The surface covered by this antibody Fv was a patch of strands and loops, with the edge of a helix, on a PPC domain-containing protein from Bacillota. It was largely polar, with several acidic side chains alongside a histidine and an arginine.

Target sequence: MEYKIFANGNEPVIALRLDPGDEMIASILEVGEKENIQAATIEGIGATDDVTIGIMDLNAKEYKLTHYTEPFEITAIAGNLSRKDGKAYLHSHINLGGVDGVVKGGHLDRCVISVTAEIFIRVIDGAIHRTYHDGIGINQMIF

Starting design: VH: QVQLVQSGAEVKKPGASVKVSCKAFGYTFTDHHIHWVRQAPGQGLEWVGWIRPGLGYTNYAQKFQGRVTMTRDTSISTAYMELSRLRSDDTAVYYCARLSRTSPTLDIWGQGTMVTVSS VL: DIQMTQSPSSVSASVGDRVTIACRASESIKSFLNWYQQRPGKAPQLLIYAASNLASGVPSRFSGSGSGTDFTLTINSLQPEDFATYYCQQFLLTPVTFGGGTKLEIK

Residues are numbered sequentially along each chain, not by an antibody scheme. Binder residues carry the prefix VH or VL, and unprefixed residues belong to the target. Every structure and every verdict on binding here was predicted by computation, and none was measured.

In the starting model, VH His33 and VH Arg52 met Asp49, while VH Trp50 and VH Tyr57 together covered Pro20, Gly21, Ser114 and Val115. CDR-H3 lay along His67, Thr69 and Glu70. The light chain faced Asp109 and Arg110, with VL Leu93 reaching Glu23 and Ala26.

The first mutant, VH Pro104Ala, replaced a CDR-H3 proline that rested against His67. The change was computed to be unfavorable, and the starting design was kept. The mutant could not be placed reliably on the target, so any explanation is tentative, but alanine offers less contact surface and lacks the ring that restrains the backbone.

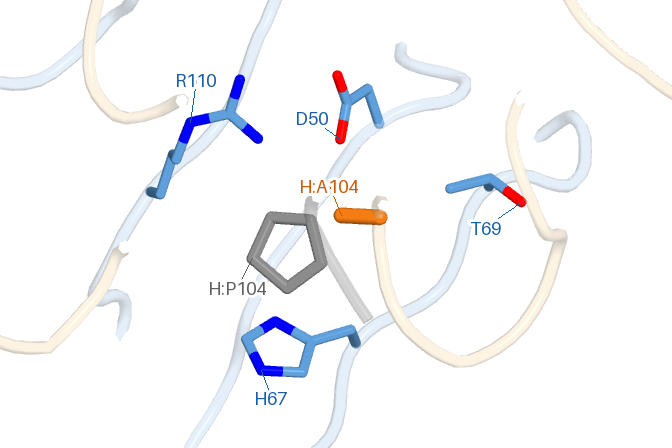
VH Pro104Ala near Asp50, His67, Thr69 and Arg110, with the old side chain in gray, the new one in orange and target residues in blue. Throughout, dashed lines are the polar contacts of just the one model drawn; only those that persist from model to model count as bonds in the text.

In the same loop, VH Ser100Gly removed a side chain from a residue that only grazed His67 and Thr69. This mutation was computed to be favorable and was carried forward. The glycine backbone formed a hydrogen bond to His67. Elsewhere, the backbone of VH Asp31 bonded to Thr69, VH His33 settled against Asp49, and VH Leu99 reached Asp50. Glycine's small size and conformational freedom probably let the heavy chain sit more closely.

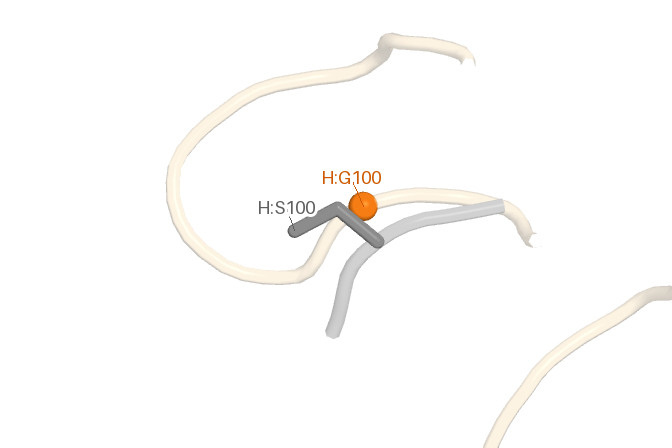
The VH Ser100Gly site, with no target residue near enough to be drawn.

VH Pro104Arg put a long, cationic side chain in place of the proline, which now touched both His67 and Arg110. It was computed to be strongly unfavorable relative to the best design so far, and no dependable binding arrangement emerged. Loss of the ring may again have mattered, perhaps compounded by bulk and positive charge beside Arg110.

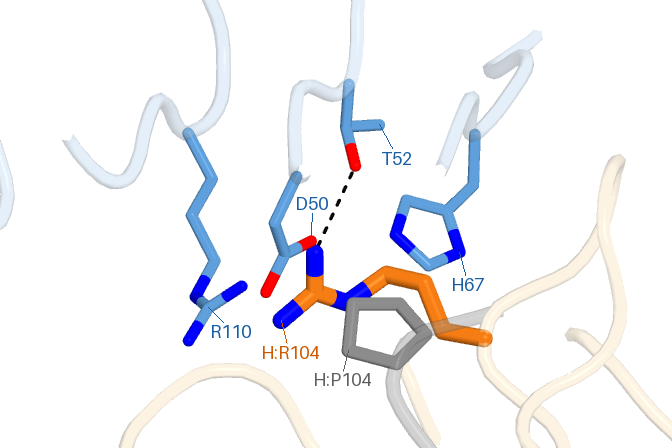
VH Pro104Arg with target residues Asp50, Thr52, His67 and Arg110.

With VH Gly100Asn, an amide side chain was added where the glycine backbone bonded to His67. The computed effect was highly unfavorable. The model left the position of the Fv uncertain, so no new contacts could be assigned, but the result suggested that this part of the loop accommodated a side chain poorly.

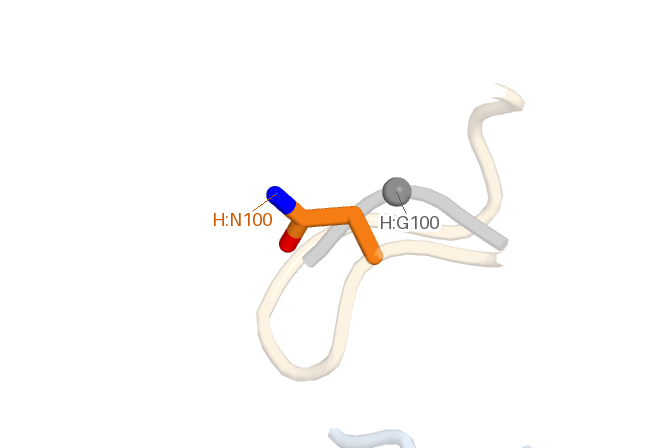
The VH Gly100Asn site, with no target residue within drawing range.

In CDR-L1, VL Phe32Tyr added a hydroxyl to a ring that lay against Asp109 and Arg110. Computed to be strongly favorable, this mutant became the best design so far. Tyrosine preserved the packing and added a hydrogen bond to Asp109, while VH Arg101 gained a hydrogen bond to the His67 backbone and contact with Thr69. A phenolic hydroxyl is a good donor to a carboxylate, and here it apparently supplied that bond at little steric cost.

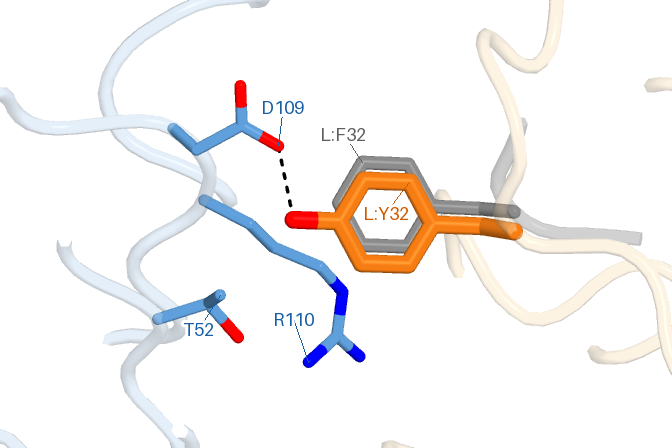
VL Phe32Tyr beside target residues Thr52, Asp109 and Arg110.

On this background, VH Pro104Asn exchanged the proline lying against His67 and Arg110 for a small polar residue. The exchange was computed to be markedly unfavorable. Asparagine still touched His67 and formed hydrogen bonds to it and to Arg110, but VH Arg101 lost its hydrogen bonding with His67 and its packing against Tyr68. Proline's value therefore seemed to lie in shaping the loop, which local polar contacts did not make up for.

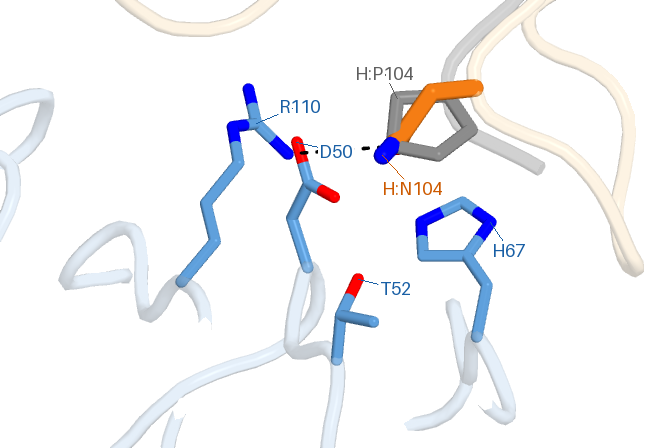
VH Pro104Asn among target residues Asp50, Thr52, His67 and Arg110.

VL Leu92Ile moved the side-chain branch of a CDR-L3 residue whose backbone was hydrogen-bonded to Arg110. The result was computed to be essentially neutral, and leucine was retained. Isoleucine made only glancing contact with Glu23 and Arg110, and the hydrogen bond was no longer seen, which suggested that this bond was not decisive by itself.

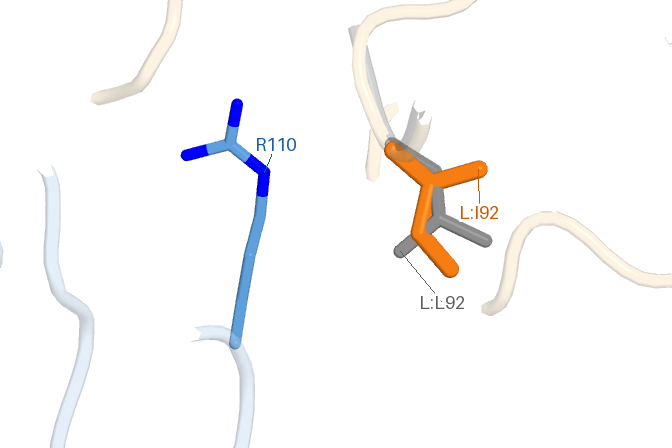
VL Leu92Ile next to Arg110 of the target.

VH Leu99Arg introduced a charge where leucine nestled against Asp50, His67 and Thr69. Its computed effect was unfavorable. The arginine formed a salt bridge with Asp50 and a hydrogen bond to His67, but it also came close to the like charge of Arg110. The backbone hydrogen bonds from VH Asp31 and VH Gly100 disappeared, as did the packing of VH His33 against Asp49. Repulsion and disturbed neighbors probably outweighed the new ion pair.

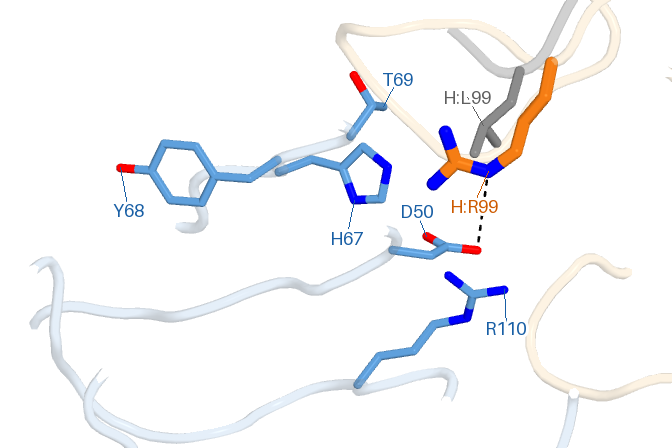
VH Leu99Arg with target residues Asp50, His67, Tyr68, Thr69 and Arg110.

The mutation VL Tyr32Asp substituted a short carboxylate for the ring that bonded to Asp109 and lay against it and Arg110. It was computed to be severely unfavorable, and the complex could not be modeled with confidence. Plausibly, the mutant both gave up aromatic packing and brought a negative charge too near Asp109.

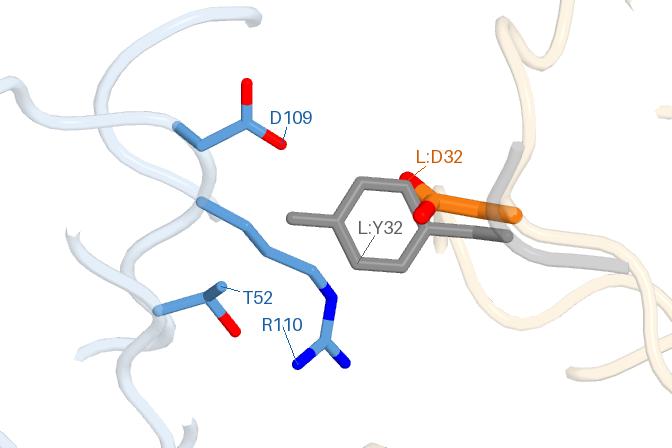
VL Tyr32Asp superimposed on the earlier design's pose, with target residues Thr52, Asp109 and Arg110.

VL Tyr32Leu placed an aliphatic side chain at the same contact with Asp109 and Arg110. This too was computed to be strongly unfavorable. Leucine merely brushed Arg110, and VH Arg101 lost its bond to the His67 backbone along with its packing against Tyr68 and Thr69. Hydrophobic character seemed insufficient without tyrosine's reach, flat face and hydroxyl.

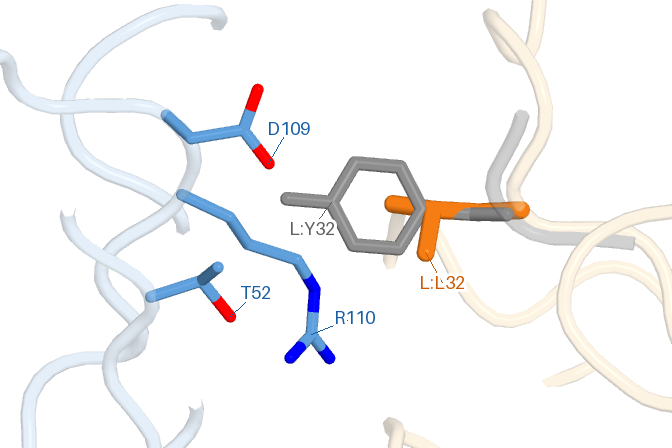
VL Tyr32Leu shown with target residues Thr52, Asp109 and Arg110.

VL Phe91Glu altered a CDR-L3 residue that engaged Arg110 through its backbone. The prediction was unfavorable by a wide margin. Glutamate kept that hydrogen bond, yet VH Leu99 lost its packing against Asp50 and Thr69, and VH Arg101 its bond to the His67 backbone. Because the losses fell on the other chain, the phenyl ring may have supported CDR-H3 from within the Fv.

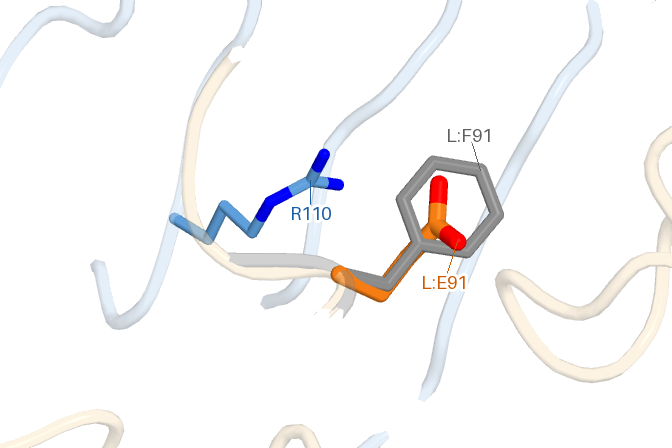
VL Phe91Glu and the target's Arg110.

In CDR-H2, VH Arg52Asn shortened and neutralized a side chain that lay against Asp49 and formed a salt bridge with it. The mutation was computed to be favorable and was incorporated into the best design so far. Asparagine made a hydrogen bond to Asp49 instead. The contacts alone did not explain the gain, although a compact amide may be less costly to immobilize and desolvate than arginine.

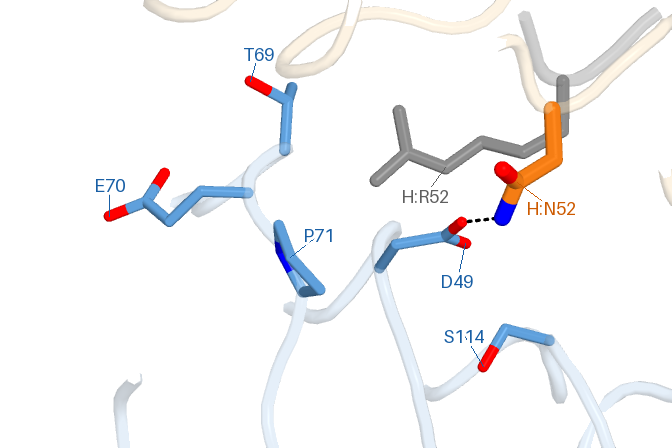
VH Arg52Asn with target residues Asp49, Thr69, Glu70, Pro71 and Ser114.

VL Leu92Gly removed the side chain of the leucine whose backbone bonded to Arg110. A large unfavorable effect was computed, with no trustworthy placement on the target. Since isoleucine had been tolerated, a substantial aliphatic side chain may have helped hold CDR-L3 in shape, whereas glycine could have left it too flexible.

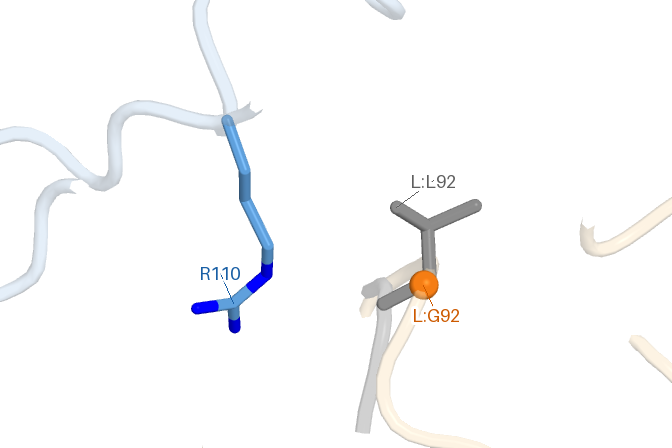
VL Leu92Gly beside the target's Arg110.

VL Tyr32Trp enlarged the aromatic group that covered Asp109 and Arg110 and bonded to the former. The mutant was computed to be highly unfavorable. Tryptophan maintained those interactions and also reached Thr52 and Leu65, but VL Lys30 lost its salbridge-forming contact with Asp109, and VH Arg101 no longer lay against Thr69. The larger ring probably won its extra surface by displacing useful neighbors.

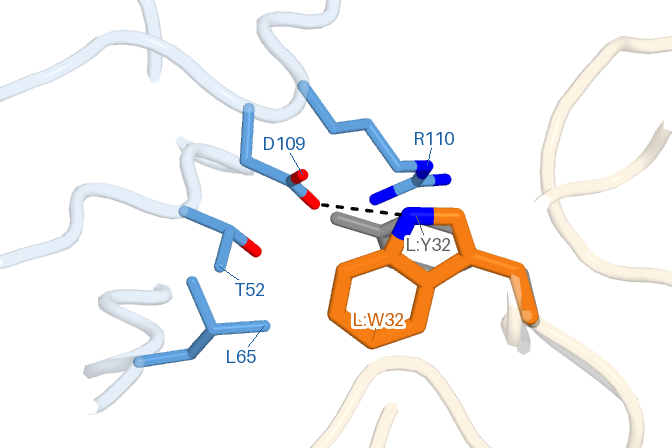
VL Tyr32Trp among target residues Thr52, Leu65, Asp109 and Arg110.

In CDR-H1, VH Asp31Ser changed a residue that touched Glu70 and bonded to Thr69 through its backbone. Computed binding was about the same, so aspartate stayed. Serine kept the backbone bond and gave up the Glu70 contact, which implied that this side chain contributed little on balance.

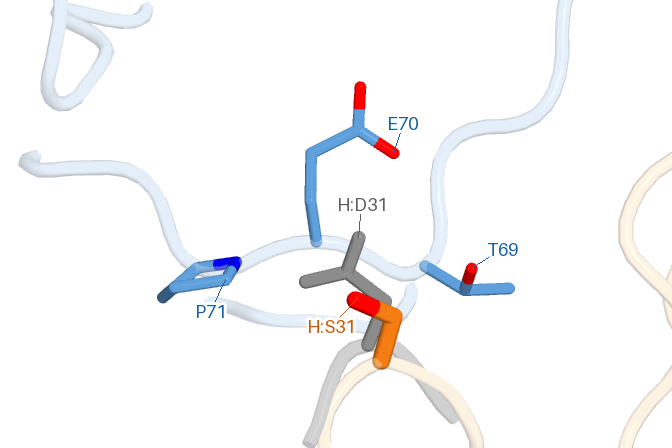
VH Asp31Ser near target residues Thr69, Glu70 and Pro71.

VH Gly100Ser restored the starting residue where glycine's backbone bonded to His67. Against the best design so far, the reversion was computed to be strongly unfavorable. Serine retained that bond, VH Tyr57 gained contact with Ser114, and the VH Ser103 backbone bonded to His67. However, VH Arg101 lost its bond to the His67 backbone and its contact with Tyr68, and VH Asp31 parted from Glu70. Glycine's advantage thus appeared to lie in the seating of the whole loop more than in its own hydrogen bond.

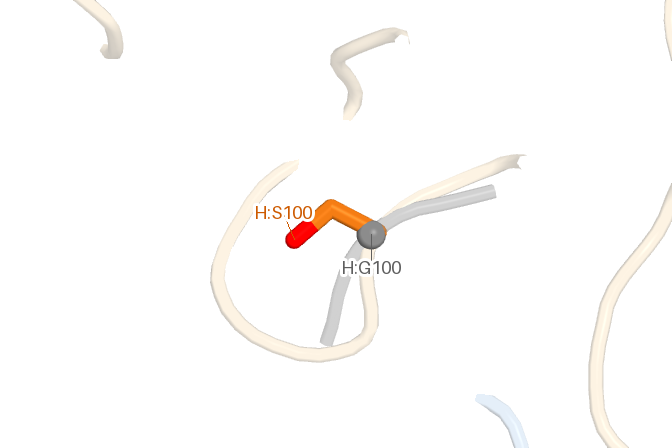
The VH Gly100Ser site, with no target residue close enough to appear.

The best design overall carried VH Ser100Gly/Arg52Asn and VL Phe32Tyr. The combination was computed to be far more favorable than the starting design, and its interface was predicted with confidence.

Final design: VH: QVQLVQSGAEVKKPGASVKVSCKAFGYTFTDHHIHWVRQAPGQGLEWVGWINPGLGYTNYAQKFQGRVTMTRDTSISTAYMELSRLRSDDTAVYYCARLGRTSPTLDIWGQGTMVTVSS VL: DIQMTQSPSSVSASVGDRVTIACRASESIKSYLNWYQQRPGKAPQLLIYAASNLASGVPSRFSGSGSGTDFTLTINSLQPEDFATYYCQQFLLTPVTFGGGTKLEIK

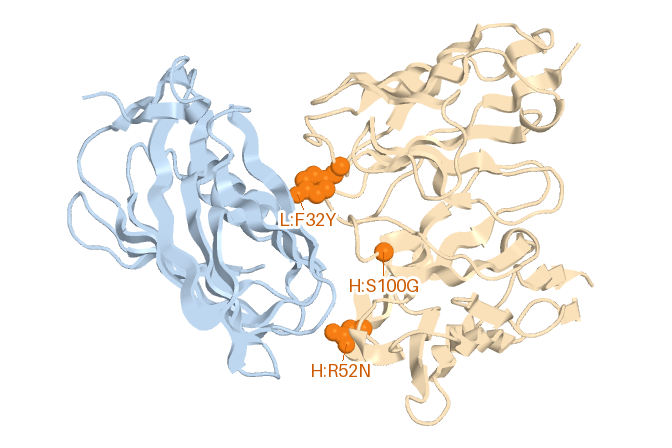
The whole final complex, with the target in pale blue, the binder in pale orange and the side chains that differ from the start as orange spheres.

Taken together, the predictions favored a binder that fitted CDR-H3 closely along His67 to Glu70. That fit was best served by nonpolar VH Leu99, minimal VH Gly100 and rigid VH Pro104. VH Arg101, which was never varied, bonded to His67 and paired with Glu70, and its contacts eroded in several unfavorable mutants. At Asp109 and Arg110, the preference was for a single aromatic ring bearing a donor, VL Tyr32, beside the positive charge of VL Lys30, backed by aromatic VL Phe91 and leucine or isoleucine at VL position 92. At Asp49, the neutral hydrogen bonding of VH Asn52, alongside VH His33, was preferred to an arginine salt bridge.

The predictions disfavored adding a side chain at VH position 100, replacing VH Pro104, stripping VL Leu92 to glycine, shrinking or enlarging VL Tyr32, and introducing arginine at VH position 99 or glutamate at VL position 91. On this polar surface, new contacts were generally not expected to help when they came at the expense of neighboring ones.